Substitutions in a minibinder against PilT

The target is the twitching motility protein PilT from Eubacteriales.

Target sequence: MIQLIYATKGSGKTKRLIDMANEELSTTKGDVVFIDDDKRYMYDVKHQIRFVDVKDYKIDSCDALYGLLCGMVAQNFDIQAIFIDAFLKIIGKEVSEIEAYMGKIEELSQKNQFKAVIIISADPEGAPEFLKKYII

Starting binder sequence: GIPTKEELKAAIAKAKTDAEIERVFEDHLIAAYAELLERGITLEEIESGAVSDEIVSREEFDALVREVRGQ

Predicted structure:
């Protein structure tokens, strides 16, 4: 299942994402992962959450981030939820360029039975039609 | 890049628990999958073993752990 937090910069998206991740941990018996582009928020998530800074793996493209997700679930069948901050910045793309990539993440999410909650920092009035089904 | 076997041995030696050792293997898989997919290698090719010499297998990783612990 894919869920998007789609809002402008400074709208409280990261706090909402962190709150959701901490809440998920209290209701699940599986693993929770939080992915970001630096360590600024590492101490805001509960210590049981696996915090992943993509710079530690030099992730800076769609294929690299998809590969990170694939590698993470390849041997860990207990991942319940993955929370992704700074998504467009990590992959270096505009929202108009990600339709096929969202399909790949959704397929991975369904096959491995995890929820992905992803931040998109953009004006929700301009959201592409293919993303609207994911927006929460 | 994909961690070398020497880098994996160093990470194994620093791990204090079995959970930390499993994290070393997971981190290798993350780095390897990210690199291979970025090169245009498909997920099917990776999982079929067509590029298995660049991914340390479960058996090979377990052998590295025994090597570090058995010395």
């Amino acid at each position: 299942m894919i869920q998007l937090i789609y809002a402008t910069k400074g709208s409280g998206k990261t706090k909402r994402l962190i709150d959701m991740a901490n809440e998920e941990l209290s209701t699940t018996k599986g693993d929770v992962v939080f992915i970001d582009d630096d360590k600024r928020y590492m101490y805001d998530v509960k210590h049981q959450i696996r915090f992943v800074d993509v710079k530690d793996y030099k992730i800076d493209s769609c294929d690299a981030l998809y590969g990170l997700l694939c590698g993470m679930v390849a041997q860990n069948f207990d991942i319940q939820a993955i929370f992704i901050d700074a998504f467009l910045k990590i992959i270096g793309k505009e929202v108009s360029e990600i339709e096929a990539y969202m399909g790949k993440i959704e397929e991975l999410s369904q096959k491995n039975q995890f929820k992905a909650v992803i931040i998109i920092s953009a004006d929700p009035e301009g959201a592409p039609e293919f993303l609207k089904k994911y927006i929460i | 890049g994909i961690p070398t076997k020497e880098e994996l041995k160093a990470a194994i030696a620093k791990a204090k628990t079995d959970a930390e050792i499993e994290r070393v293997f997971e981190d290798h898989l993350i780095a390897a999958y990210a690199e291979l997919l970025e090169r245009g290698i498909t997920l099917e090719e990776i999982e079929s073993g067509a590029v298995s010499d660049e991914i340390v297998s479960r058996e090979e990783f377990d052998a590295l752990v025994r090597e570090v612990r058995g010395q």

Every structure here is predicted, and every binding outcome is inferred from those predictions rather than measured.

Round 1 introduces R23Y in helix 2 of the binder, where Arg23 lies against the like-charged Arg50 of the target. Predicted association is on par with that of the parent, the best design so far, which is retained. Tyr23 also rests on Arg50, and binder Glu26 gains a hydrogen bond to target Asn76. The neighboring positive charges apparently cost little.

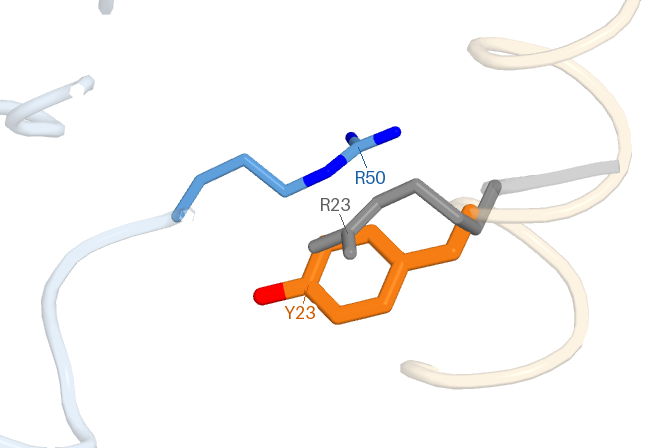
R23Y beside target Arg50, with the old side chain in gray, the new one in orange and target residues in blue. Throughout, dashed lines are the polar contacts of just the one model drawn; the description keeps to bonds found in a majority of the models.

Round 2 tests F25E/D27N/A34D in helix 2. In the parent, Phe25 touches target Gln75, Asp27 forms a salt bridge with target Arg50 and a hydrogen bond with Tyr57, and Ala34 meets target Ala64. Predicted binding goes down sharply. The variant cannot be placed reliably; lost charge pairing and a carboxylate facing nonpolar surface are possible causes, but cannot be separated.

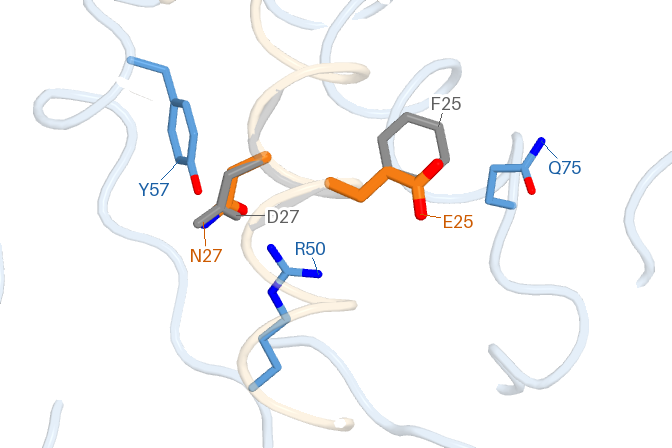
F25E and D27N overlaid on the parent's pose, with target Arg50, Tyr57 and Gln75.

Round 3 combines Y33Q/A34V/L43Y. Binder Tyr33, in helix 2, covers Gly67, Cys70, Gly71 and Ala74 of a target helix, while Ala34 touches target Ala64 and Leu43, in helix 3, touches Cys70. Computed affinity falls far below the parent's. No dependable pose emerges, although losing the aromatic cover over these small residues could contribute.

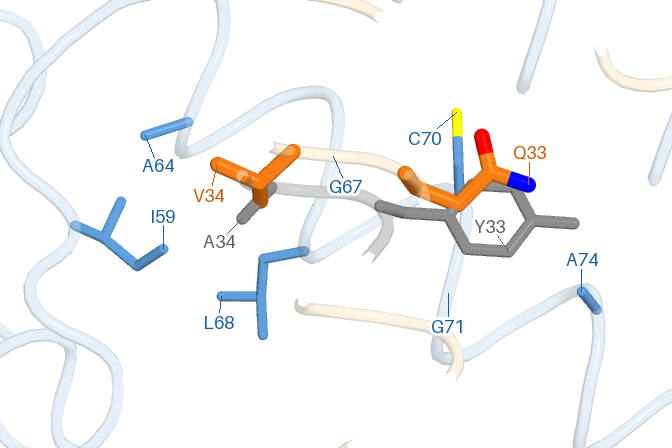
Y33Q and A34V with the target surface around Ala64, Gly67, Cys70, Gly71 and Ala74.

Round 4 makes Y33I alone, replacing the ring that spans target Gly67, Cys70, Gly71 and Ala74. Modelled association is strongly disfavored, and the binder's placement is uncertain. Glycines leave a shallow, exposed stretch of helix, which a flat ring probably covers better than a short, branched side chain.

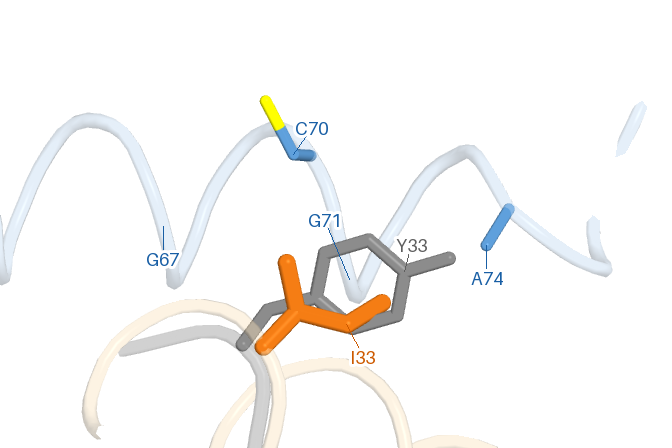
Y33I overlaid on the parent's pose, with target Gly67, Cys70, Gly71 and Ala74.

Round 5 places a longer, flexible side chain over the same four target residues with Y33M. Predicted binding drops steeply. Met33 touches only the two glycines, and binder Leu43 loses target Cys70, although Glu26 gains contact with target Gln75. Hydrophobic character alone seems insufficient at position 33.

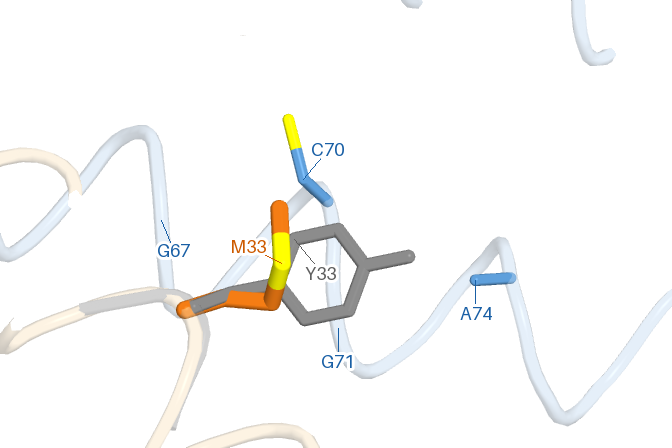
Y33M with target Gly67, Cys70, Gly71 and Ala74.

Round 6 tests D27L/Y33H/E38D. Binder Asp27 engages target Arg50 and Tyr57, Tyr33 covers the glycine patch, and Glu38 in helix 2 hydrogen bonds to target Ser61 near the like-charged Asp60. Expected affinity is much lower. Without a trustworthy pose the cause stays open, though histidine offers a smaller, more polar ring and leucine cannot form a salt bridge.

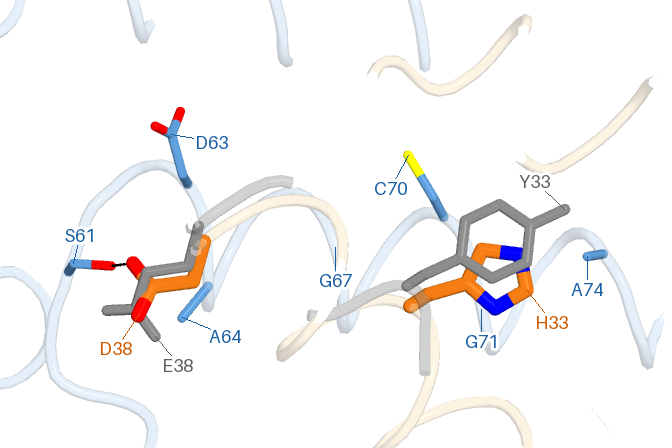
Y33H and E38D with target residues including Ser61, Asp63, Gly67 and Gly71.

Round 7 introduces E26D/D27Q/I30A in helix 2. Both acidic residues pair with target Arg50, and Ile30 sits against target Tyr57, Leu68 and Met72. Association is heavily disfavored in the prediction, which settles on no reliable arrangement. Trimming a hydrophobic anchor while disturbing both salt bridges is a plausible explanation.

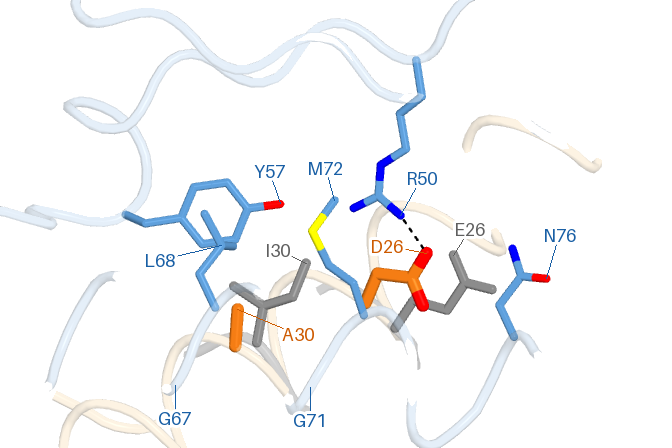
I30A and E26D with target residues including Arg50, Tyr57, Leu68 and Met72.

Round 8, Y33F, removes only the hydroxyl from the ring on the target's glycine patch. Computed binding goes down, though less than with isoleucine or methionine. Phe33 keeps all four contacts, suggesting that the ring provides much of the fit. The contacts do not explain the hydroxyl's advantage.

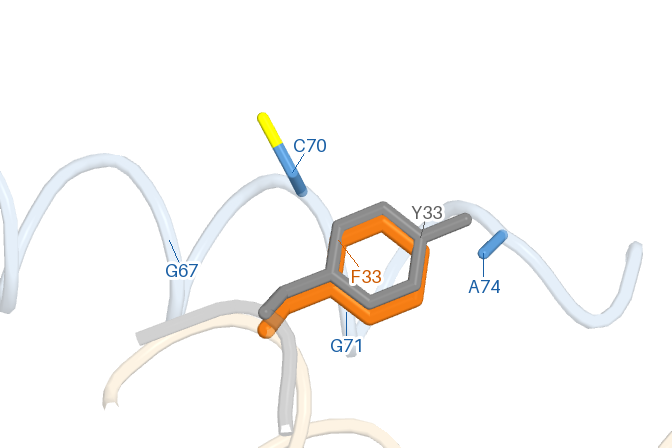
Y33F with target Gly67, Cys70, Gly71 and Ala74.

Round 9 combines E26M/L29K/Y33W in helix 2. Binder Glu26 pairs with target Arg50, Leu29 contacts target Gly71 and Gln75, and Tyr33 lies on the adjoining patch. Predicted affinity is far lower, and no credible pose is obtained. A lost salt bridge, a partly buried lysine or an oversized ring could each be responsible.

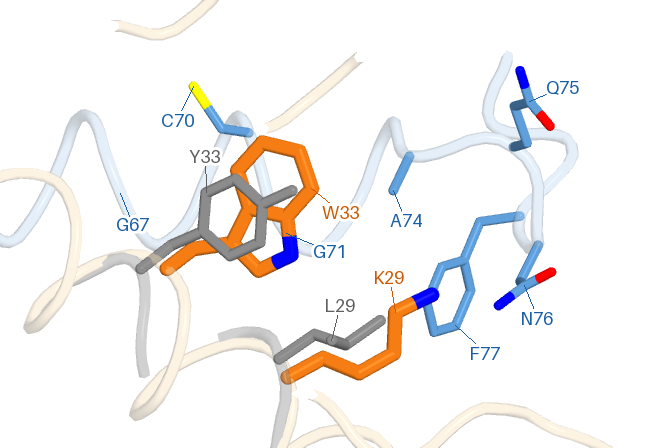
Y33W and L29K with target residues including Gly67, Gly71, Ala74 and Gln75.

Round 10 makes A34I, enlarging a side chain that touches only target Ala64. For this binder, predicted association is favored, and it becomes the parent. Ile34 reaches target Ile59, Gly67 and Leu68 as well as Ala64, probably filling hydrophobic space that alanine leaves empty. Elsewhere, binder Glu26, Ile30 and Leu43 gain target Met72, Gly71 and Tyr66, respectively, while Leu37 loses Gly67.

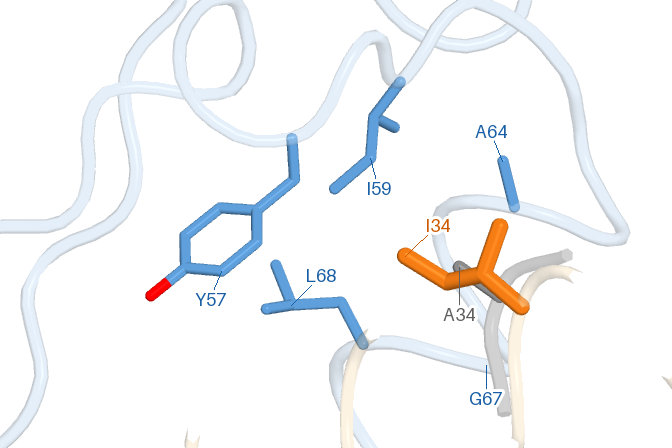
A34I with target Tyr57, Ile59, Ala64, Gly67 and Leu68.

Round 11 tests E26T/L43V/E47Y. Binder Glu26 pairs with target Arg50 and touches Met72; in helix 3, Leu43 contacts target Tyr66 and Cys70, and Glu47 pairs with target Lys111. Modelled binding falls greatly. Thr26 touches target Gln75 instead, Val43 keeps only Tyr66, and Tyr47 finds no stable partner. Losing two salt bridges and some packing likely outweighs new contacts from binder Glu22 and Leu29 to target Gln75 and Ala74.

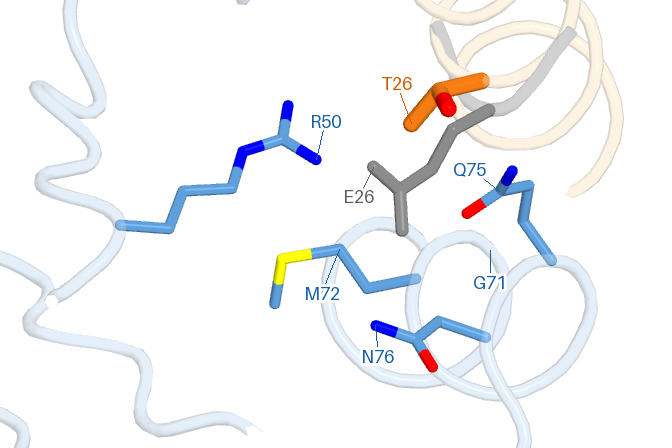
E26T with target Arg50, Gly71, Met72, Gln75 and Asn76.

Round 12 introduces E26P/Y33H/E47I, replacing the same two salt-bridging glutamates and the ring over the glycine patch. Computed affinity is far below the parent's. The pose is unresolved, but beyond the lost charges and smaller ring, proline may distort helix 2.

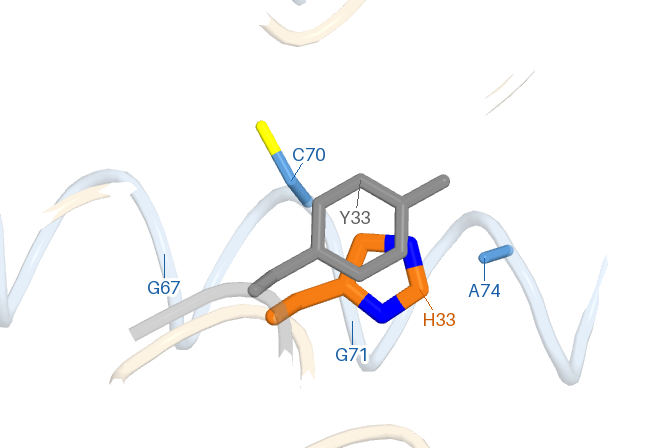
Y33H with target Gly67, Cys70, Gly71 and Ala74.

Round 13 combines A31H/L37M/E60Q. In helix 2, Leu37 touches target Tyr66, whereas Ala31, like Glu60 in helix 4, has no persistent target contact. Predicted association is favored, and all three substitutions pass into the parent. His31 meets target Tyr57, Met37 spans target Tyr66, Gly67 and Cys70, and Gln60 remains without a partner. Binder Ile34 and Glu38 gain target Tyr57 and Ala64, while Glu26 and Leu43 lose Met72 and Tyr66. Broader packing along helix 2 is the likely benefit, though no single substitution can be credited.

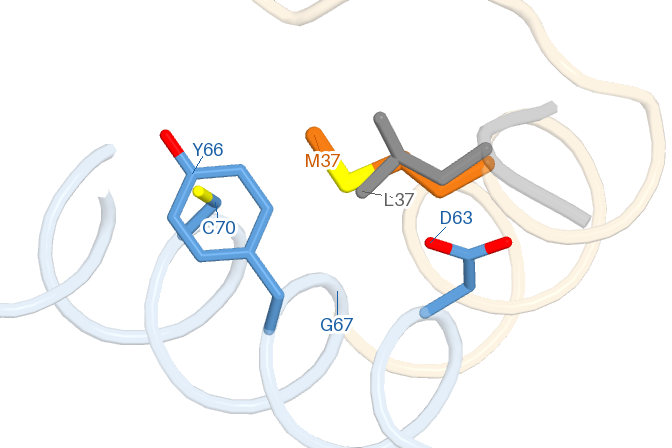
L37M with target Asp63, Tyr66, Gly67 and Cys70.

Round 14 makes Y33L, where tyrosine still covers target Gly67, Cys70, Gly71 and Ala74. Binding is predicted to go down. Leu33 retains the first three contacts but misses Ala74, consistent with an incomplete replacement for the ring.

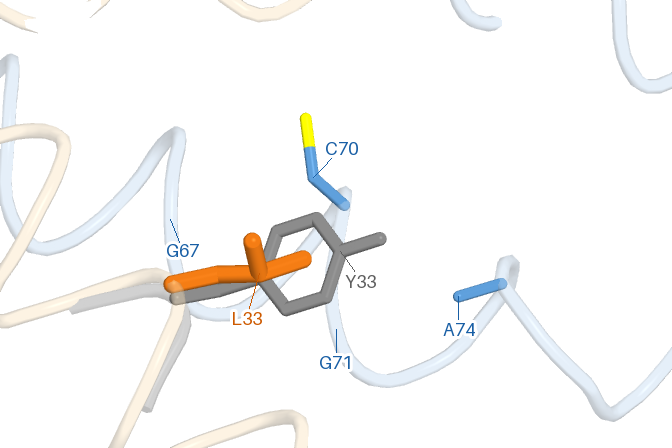
Y33L with target Gly67, Cys70, Gly71 and Ala74.

Round 15 tests F25M at the binder position resting against target Gln75. Expected affinity goes up, and the substitution is carried forward. Met25 keeps that contact, and binder Arg58 in helix 4 now lies against Gln75 and hydrogen bonds to its backbone. The slimmer, flexible methionine may give the arginine room to approach.

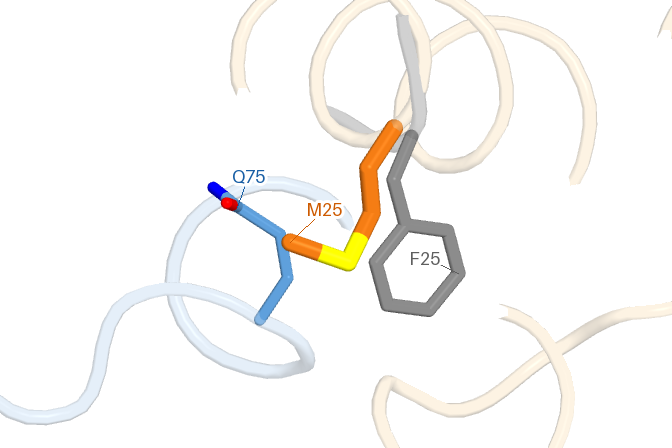
F25M with target Gln75.

Round 16 introduces D27L/Y33N/R58W. In this parent, Asp27 hydrogen bonds to target Tyr57, Tyr33 covers the glycine patch, and Arg58 contacts target Phe77 as well as Gln75. Modelled association is strongly disfavored. Leu27 and Trp58 still touch Tyr57 and Gln75 but lack the hydrogen bonds, and Trp58 misses Phe77. Asn33 falls short of target Ala74, and a contact with Gly71 shifts from binder Leu29 to Ile30. The polar and packing losses probably add together.

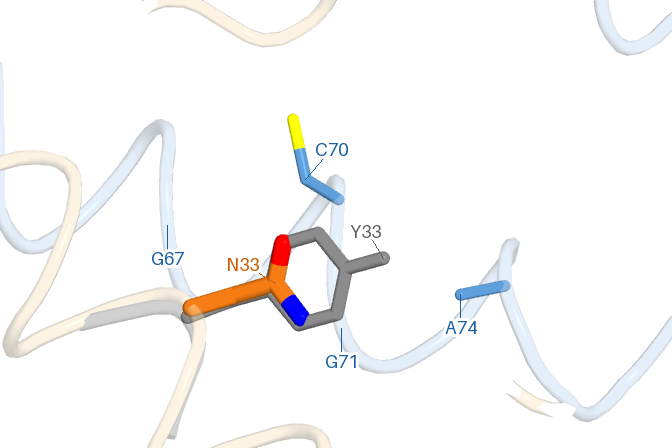
Y33N with target Gly67, Cys70, Gly71 and Ala74.

Round 17, R23Q, removes the binder's positive charge near target Arg50. Predicted binding stays about the same, and the parent is kept. Gln23 makes no lasting target contact, again suggesting that this position matters little.

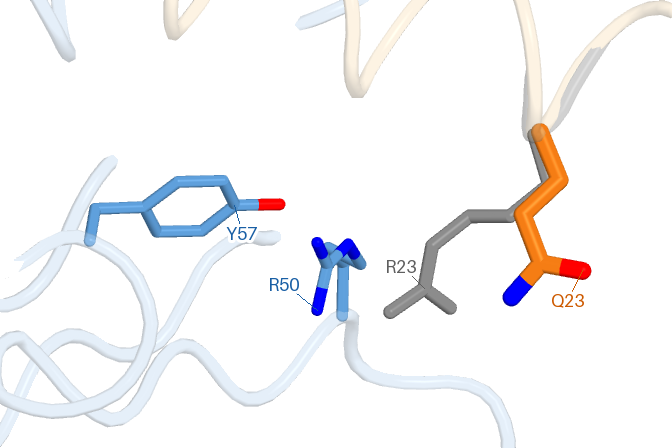
R23Q with target Arg50 and Tyr57.

Round 18 makes Y33S, keeping a hydroxyl but removing the ring over target Gly67, Cys70, Gly71 and Ala74. Computed affinity drops sharply. Ser33 reaches only Gly67, and binder Met25 and Arg58 lose their packing against target Gln75. Serine is probably too small to cover the patch.

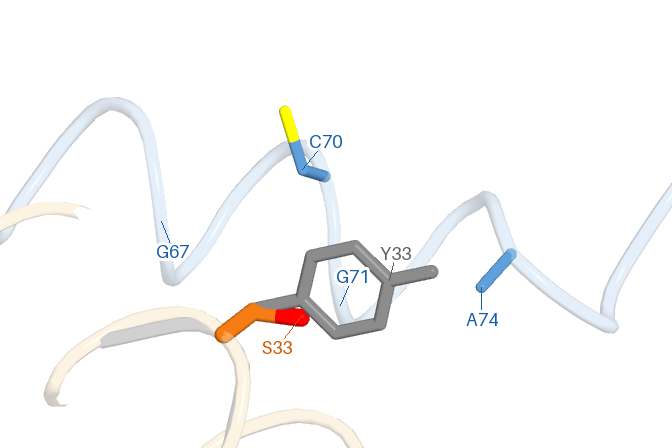
Y33S with target Gly67, Cys70, Gly71 and Ala74.

The best design overall comes from round 15. It carries F25M/A31H/A34I/L37M/E60Q and is predicted to bind far better than the starting design.

Final binder sequence: GIPTKEELKAAIAKAKTDAEIERVMEDHLIHAYIELMERGITLEEIESGAVSDEIVSREQFDALVREVRGQ

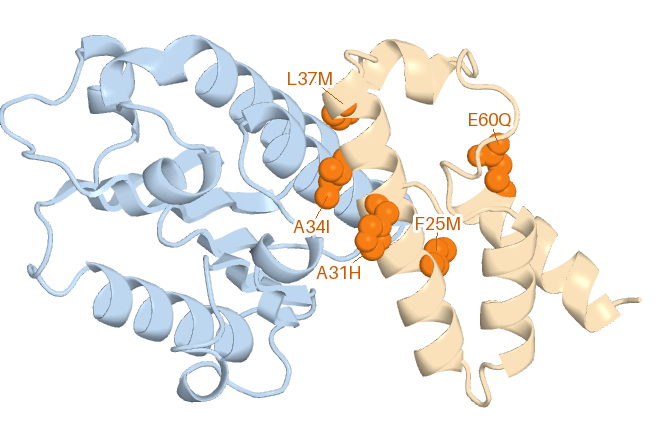
The final complex, with the target in pale blue, the binder in pale orange and side chains that differ from the start as orange spheres.

The predictions favor a binder whose helix 2 closely covers the target surface from Ala64 to Gln75. Position 33 prefers tyrosine over the glycine patch: phenylalanine and leucine are worse, and isoleucine, methionine and serine much worse. Position 34 benefits from isoleucine reaching toward target Ile59 and Leu68, alongside the nonpolar binder residues Leu29 and Ile30. Methionine is preferred to phenylalanine at 25, while His31 and Met37 are supported only as a group with Gln60.

Around this core, the favored model keeps binder Glu26 and Glu47 paired with target Arg50 and Lys111, Asp27 and Arg58 hydrogen bonded to target Tyr57 and the Gln75 backbone, and Leu43 against target Cys70. Evidence for these positions, as for 29 and 30, comes only from combined substitutions. Position 23 accepts tyrosine or glutamine without clear gain. The predictions argue against replacing Tyr33 and, more tentatively, against shrinking or charging the nonpolar core or removing the polar pairs at its rim.